Researcher: A loop phenylalanine sits amid the site on this target, a DUF1922 domain-containing protein from a Nitrososphaeria archaeon.

The target sequence is MEVKALRREYKIVSCPNCGHLQITFAELSFTCYGCGKKNYVSSKYVLYRSENQEDARAMLLSLKMKKACKL

The starting design, a 91-residue helical minibinder, is SIIKAIIEAAAPEIKSILLNFRDVDSPEEVVQLVLDLIRDDFEKYVLENGSASEEDYRELENILSREKKRRLVRAYENGESPEAIVEILLN

Folding the sequences together gives this model.
Amino acid sequence: MEVKALRREYKIVSCPNCGHLQITFAELSFTCYGCGKKNYVSSKYVLYRSENQEDARAMLLSLKMKKACKL
Amino acid sequence: SIIKAIIEAAAPEIKSILLNFRDVDSPEEVVQLVLDLIRDDFEKYVLENGSASEEDYRELENILSREKKRRLVRAYENGESPEAIVEILLN
């Protein structure tokens, strides 16, 4: 059985319960690593999506730093 | 096994995650992202092939286990190479 490398989309989501920012690959639901709540993947919680890992990483870092600066 | 084949096919991306997200997320979150990648790839495999063996599900459960995760996080925190982390996933 051949297994091929899959194209995948890095989605940056914000937890509606606690605001934690994380990457998910999920299409339907994600579990927040900050508070443990399971959430549906909804367009309003998805802040950024890309198939490019480095773009997603840079955006996640930028969003986390912006959030920290507003405190 | 299908699980090992998935890990081997995704190894370059797994290693890239381990290197590039070290400064962005906690070690626990980075390891969990790797485990989520493997689980999502397996789920796509099952959708394409219609099923997987009980042995394949058992191997996935082992890789996603609390004990395996602790081992991965400990290795990652101690600065072990991405290659060493992938070996822990395979064994």

Modeller: Every structure and binding effect here, however plausible, is computed rather than measured. Substitutions are always in the binder, and each variant is compared with the template, the best design so far.

Researcher: Ala10 in helix 1 has no steady contact, while Leu37 in helix 2 rests on target Arg8 and Phe25. What does A10L/L37G do to predicted affinity?

Modeller: It raises it, so this becomes the template. Leu10 grazes Arg8 and Phe25, and Gly37 only brushes Phe25. The pose shifts, bringing binder Ile17 onto Phe25 and binder Asp36 to the backbone of target Thr31. Trading bulk between helices may let the binder settle differently, but neither substitution can be credited alone.

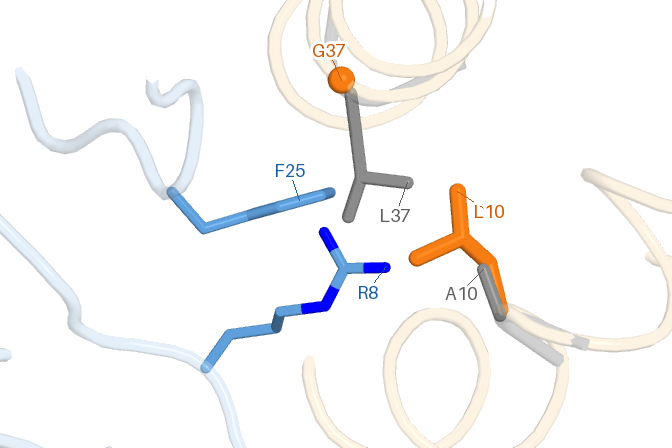
A10L/L37G near target Arg8 and Phe25, with the old binder laid onto the new pose, old side chains gray, new ones orange and target residues blue. The close-ups each come from a single predicted structure, whose polar contacts are dashed; the text follows the consensus of the predictions, so the two can differ.

Researcher: Leu33 packs against target Ile23, Thr24 and Phe25; Arg39 hydrogen-bonds to target Ser29 and lies against Lys38. Would I regret ordering L33V/R39Y?

Modeller: Probably; predicted binding gets worse. Val33 loses Thr24, and Tyr39 bonds to Lys38 instead of Ser29. Either loss could be responsible.

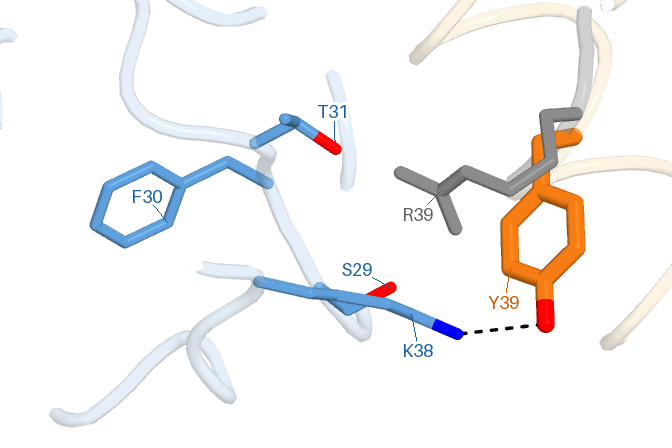
R39Y with target Ser29, Thr31 and Lys38.

Researcher: Phe21 contacts target Ile23, Gln53 and Arg57; Glu29 hydrogen-bonds to target His20 and touches Tyr33. Is F21W/E29I predicted to bind better than the template?

Modeller: No, it is far poorer. Trp21 adds contact with target Leu60 and a hydrogen bond to Gln53, but Ile29 cannot bond to His20. That loss may outweigh the gains, or tryptophan may fit awkwardly.

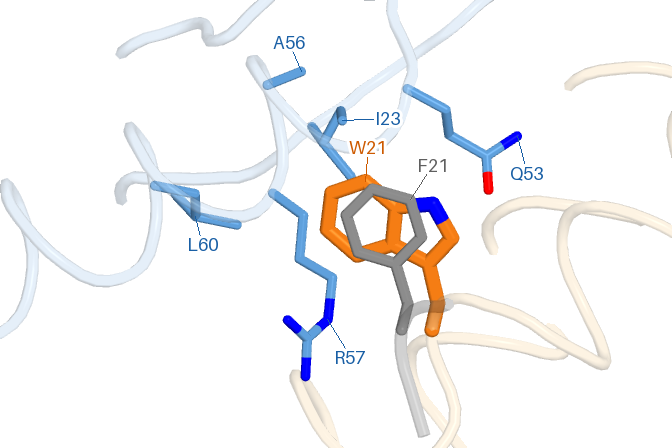
F21W with target Ile23, Gln53, Arg57 and Leu60.

Researcher: Asp36 hydrogen-bonds to target Thr31, and Asp40 to the target backbone at Glu27, Leu28 and Ser29. Does D36T/D40F bind less well in the model?

Modeller: Yes, much less well. Thr36 touches target Phe25 instead, and Phe40 lies against target Leu6, Arg7, Arg8 and Glu27. Both aspartates' hydrogen bonds disappear, and packing apparently cannot replace them.

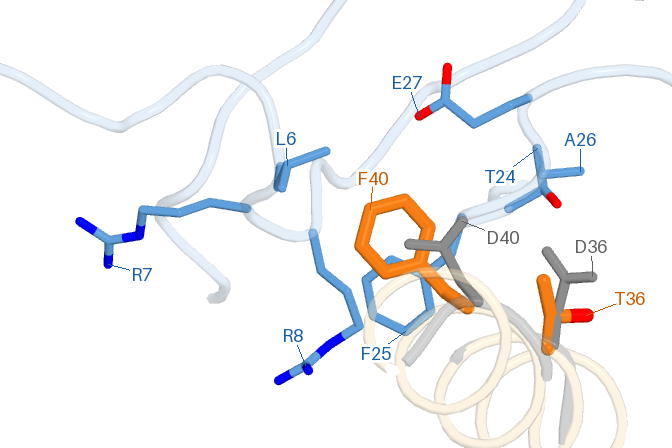
D36T/D40F with target Leu6, Arg8, Phe25 and Glu27, the old binder laid onto the new pose.

Researcher: Arg39 bonds to target Ser29, and Lys44 rests on target Glu27 and Leu28. How does R39K/K44F affect computed affinity?

Modeller: It reduces it sharply, and no reliable pose emerges. Lysine lacks arginine's broad hydrogen-bonding group, and phenylalanine removes a positive charge beside Glu27, but these explanations are guesses.

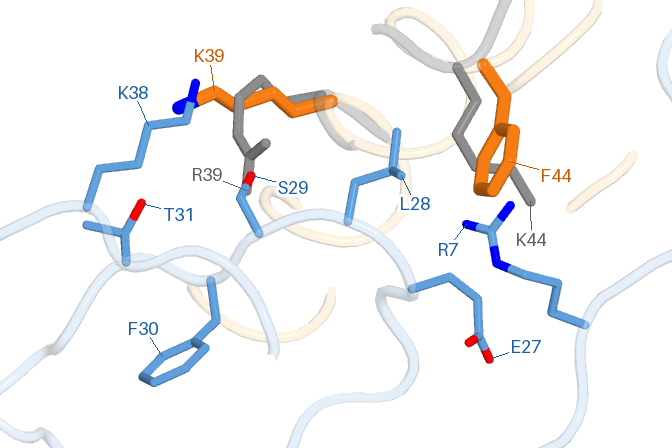
R39K/K44F with target Glu27, Leu28, Ser29 and Lys38.

Researcher: Leu33 covers target Ile23 and Phe25, and Asp40 holds the backbone of the adjoining loop. Is L33E/D40G an order I'd regret?

Modeller: Probably; expected binding is far worse, with no trustworthy placement of the binder. A charge facing hydrophobic residues and the loss of the loop's carboxylate partner could each be costly.

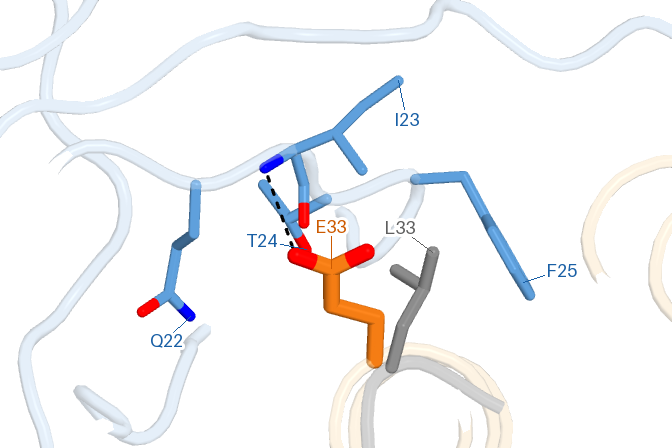
L33E with target Ile23, Thr24 and Phe25.

Researcher: Leu10 grazes target Arg8 and Phe25, and Leu47 leans on target Leu28. Does the model make L10A/L47E the better binder?

Modeller: No, a much poorer one. Ala10 no longer reaches Phe25, and Glu47 has no steady partner. The pose shifts, restoring some starting contacts but separating binder Asp36 from target Thr31. One or both leucines may help hold the template's orientation.

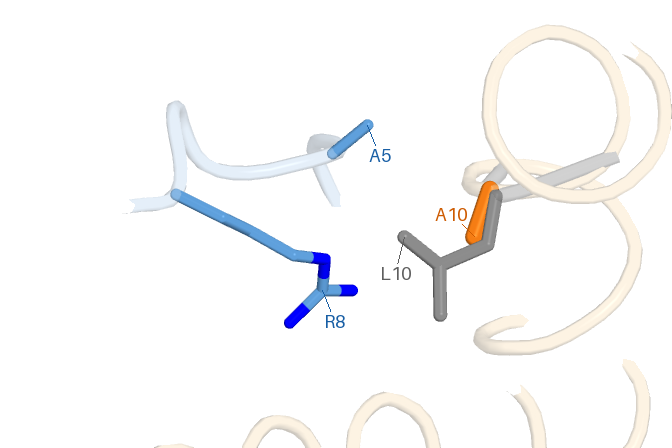
L10A with target Ala5 and Arg8, the old binder laid onto the new pose.

Researcher: Asp40 nestles against target Ala26, Glu27 and Leu28, bonding to the loop's backbone. Is D40Y alone predicted to bind less well?

Modeller: Yes, far less well. Tyr40 touches target Arg8 and bonds to Glu27, but the backbone bonds vanish, as does binder Asp36's hold on target Thr31. A compact carboxylate can accept hydrogen bonds from successive backbone NH groups, which probably explains why a ring serves so poorly here.

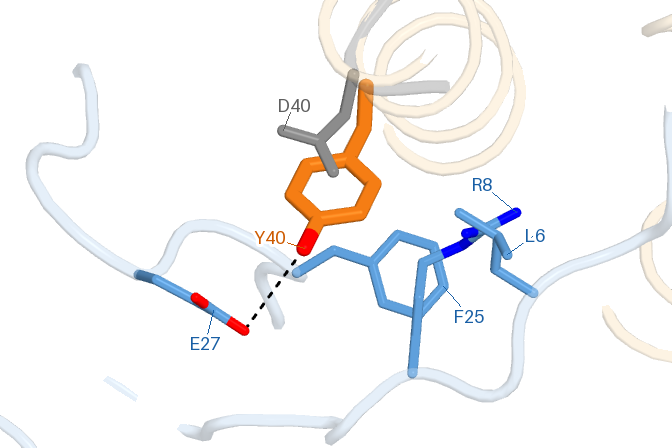
D40Y with target Arg8, Phe25 and Glu27.

Researcher: Glu28 lies against target Tyr33, while Arg66 in helix 4 has no steady contact. What happens to predicted affinity with E28G/R66E?

Modeller: It rises, and both substitutions enter the template. Gly28 hardly meets Tyr33, and Glu66 stays off the interface. Binder Gln32 gains a hydrogen bond to target Thr31's backbone, and binder Val24's backbone gains one to target Lys64. The substituted residues' own contacts don't explain the improvement.

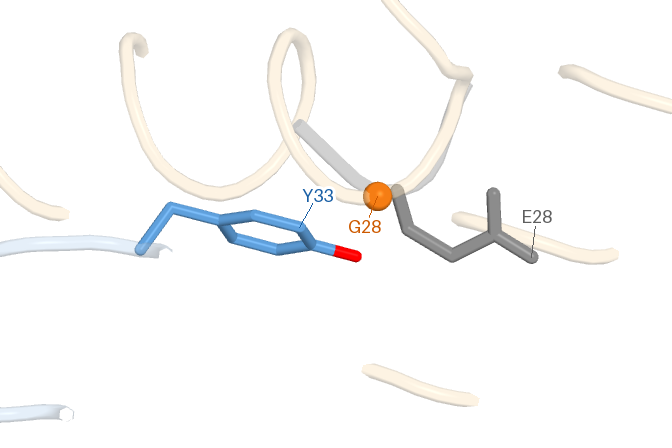
E28G with target Tyr33.

Researcher: Gln32 now bonds to target Thr31's backbone and touches Tyr33. Would I regret ordering Q32H?

Modeller: No, it improves modelled binding and is carried forward. His32 keeps the bond and packs against both Thr31 and Tyr33. A flat, polar ring seems to suit a spot offering both a backbone partner and an aromatic neighbour.

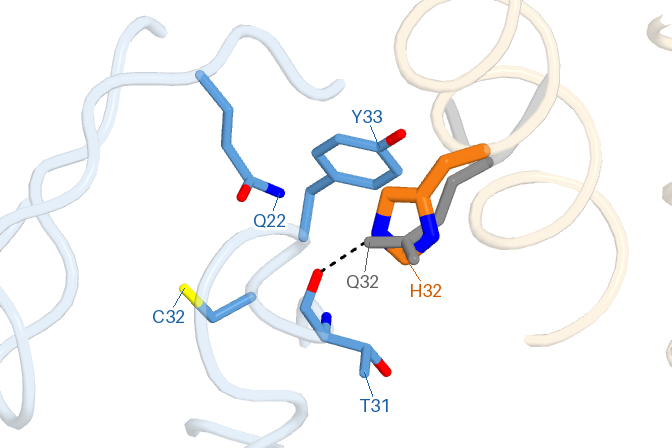
Q32H with target Thr31, Cys32 and Tyr33.

Researcher: Asp36 bonds to target Thr31, and Glu43 forms a salt bridge with target Lys38. Is D36T/E43Y expected to outdo the template?

Modeller: No, it is far poorer. Neither new residue finds a steady partner, and helix 1 loses contacts too. Threonine may be unable to reproduce aspartate's bonds, though the missing salt bridge could also matter.

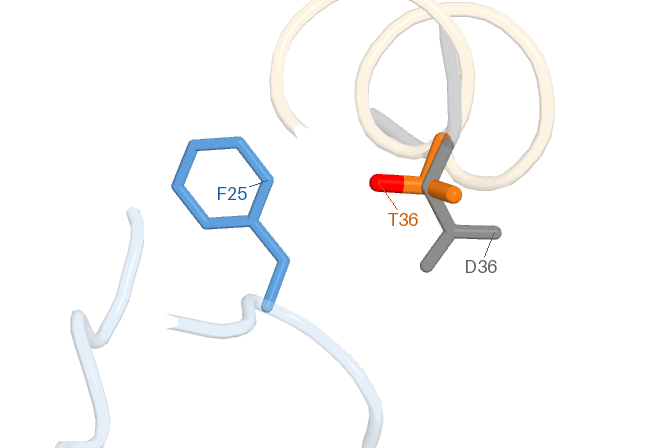
D36T with target Phe25, the old binder laid onto the new pose.

Researcher: Gly28 just brushes target Tyr33, and Asp36 bonds to target Thr31. Does G28A/D36V bind less well in the prediction?

Modeller: Yes, less well. Ala28 packs against Tyr33 and Val36 against target Phe30, while binder Arg39 leaves target Ser29 for Thr31. Valine's side chain cannot hydrogen-bond, which is the likelier cause, although Asp36 is never changed alone.

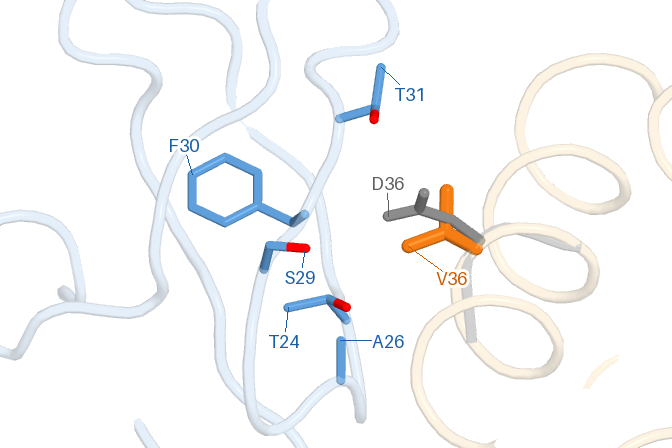
D36V with target Ser29, Phe30 and Thr31.

Researcher: Glu29 bonds to target His20, and Asp40 to the target loop's backbone. What does E29L/D40F do to computed affinity?

Modeller: It lowers it greatly, leaving no dependable pose. The result fits the damage from tyrosine at position 40, so it says little about Glu29 itself.

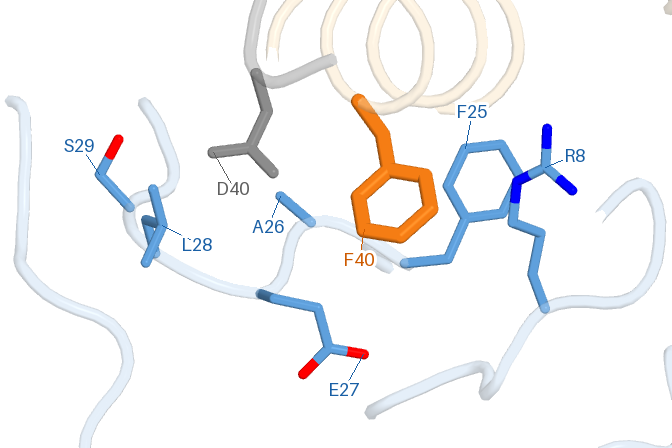
D40F with target Phe25, Glu27, Leu28 and Ser29.

Researcher: Arg39 bonds to target Ser29 but sits near the like charge of target Lys38. Is R39Q something I'd regret ordering?

Modeller: Probably; predicted binding gets worse. The shorter Gln39 only skims Lys38 and loses Ser29. Arginine's reach and hydrogen bonds appear to be worth more than any repulsion costs.

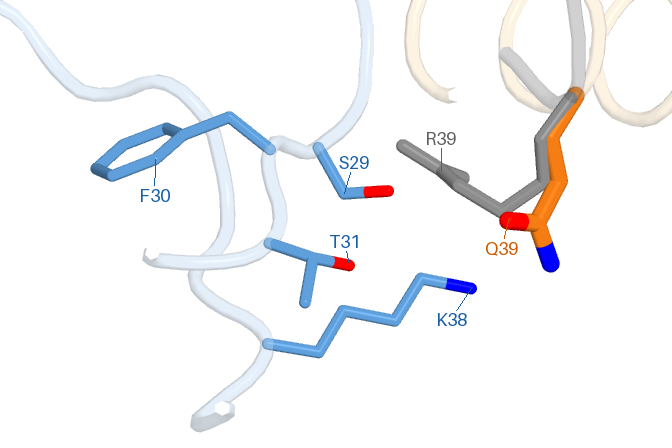
R39Q with target Ser29 and Lys38.

Researcher: Ala9 makes glancing contact with target Val3. Is A9E a better binder than the template in the model?

Modeller: No, they are on par, and the template stays. Glu9 merely brushes target Leu6, suggesting a peripheral position with room for a charge.

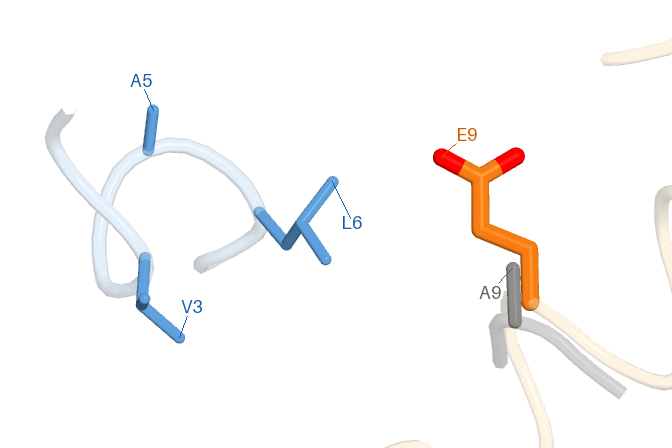
A9E with target Val3, Ala5 and Leu6.

Researcher: Phe21 lies against target Ile23, Gln53, Arg57 and Leu60, and Leu33 against target Ile23, Thr24 and Phe25. Is F21V/L33I expected to bind less well?

Modeller: No, about as well, and the template is retained. Val21 makes only light contact, while Ile33 keeps Ile23 and Phe25. Binder Arg22 takes over a backbone hydrogen bond to Arg57 from binder Asn20. Small rearrangements may compensate, and an aromatic ring at position 21 looks dispensable.

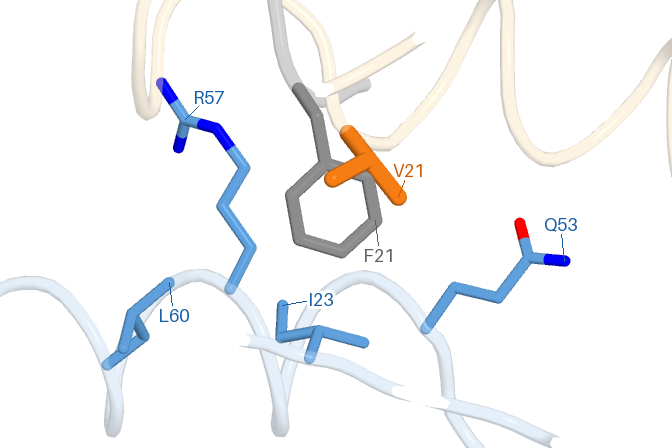
F21V with target Ile23, Gln53, Arg57 and Leu60.

Researcher: Ile17 packs against target Tyr10 and Phe25, and Asp40 holds the target loop. How does I17W/D40S change predicted affinity?

Modeller: It reduces it greatly. Trp17 spreads onto target Ile23 and Thr24, while binder Leu33 loses Phe25. Ser40 keeps a backbone bond only to target Leu28. Serine is probably an incomplete stand-in for the carboxylate, and crowding by tryptophan may add to the cost.

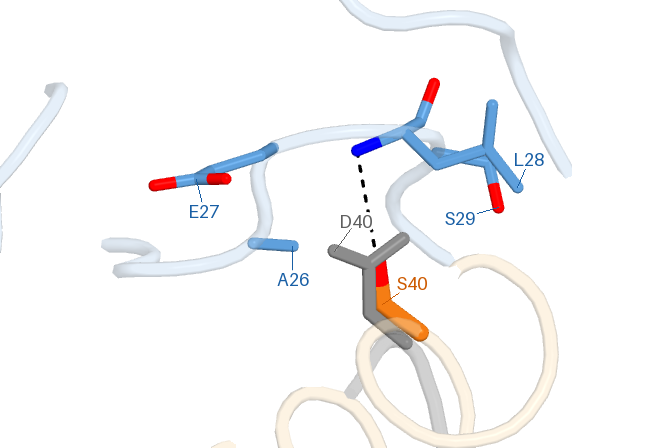
D40S with target Ala26, Glu27, Leu28 and Ser29.

Researcher: Asp25, in the loop after helix 1, forms a salt bridge with target Lys64. Would I regret ordering D25M?

Modeller: No, computed binding improves, and it becomes the template. Met25 gives up the salt bridge and packs against target Ile23 and Leu60, while binder Phe21 trades Leu60 for target Tyr10. Covering this hydrophobic patch probably gains more than an ion pair that competes with water.

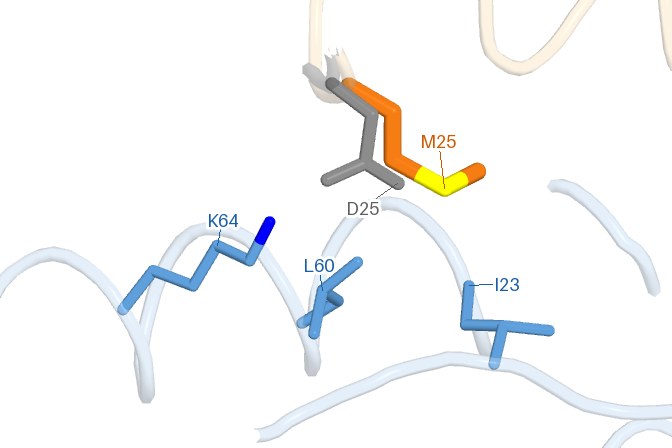
D25M with target Ile23, Leu60 and Lys64.

Researcher: Which design is best overall?

Modeller: That one, carrying A10L/D25M/E28G/Q32H/L37G/R66E. It is predicted to bind far better than the start, with a confidently modelled interface.

Its sequence is SIIKAIIEALAPEIKSILLNFRDVMSPGEVVHLVLDGIRDDFEKYVLENGSASEEDYRELENILSEEKKRRLVRAYENGESPEAIVEILLN

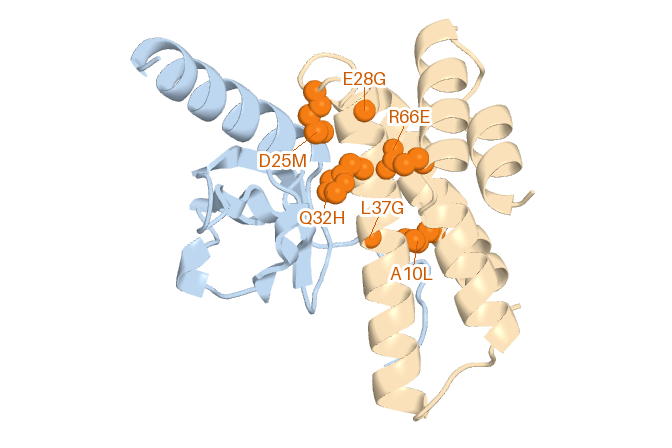
The final complex, with the target pale blue, the binder pale orange and side chains that differ from the start as orange spheres.

Researcher: What does this target want from a binder?

Modeller: The predictions favor precise polar contacts along helix 2. The clearest is binder Asp40 against the backbone of target Glu27, Leu28 and Ser29. Binder Arg39 reaches target Ser29, and binder His32 combines a bond to target Thr31 with packing on Tyr33. Binder Asp36 at Thr31 and Glu29 at target His20 also look worth keeping, though that evidence comes from paired substitutions.

Beside these, they favor medium-sized hydrophobic side chains: binder Met25 on target Ile23 and Leu60, and, less certainly, binder Leu10, Ile17 and Leu33 around target Phe25, with Leu47 on target Leu28. Binder position 9 tolerates glutamate, and positions 21 and 33 together accept valine and isoleucine.

The predictions argue against replacing Asp40 or shortening Arg39, and more tentatively against a charge at binder position 33 or tryptophan at 17 or 21. On this target, extra packing does not appear to make up for lost hydrogen bonds to the backbone.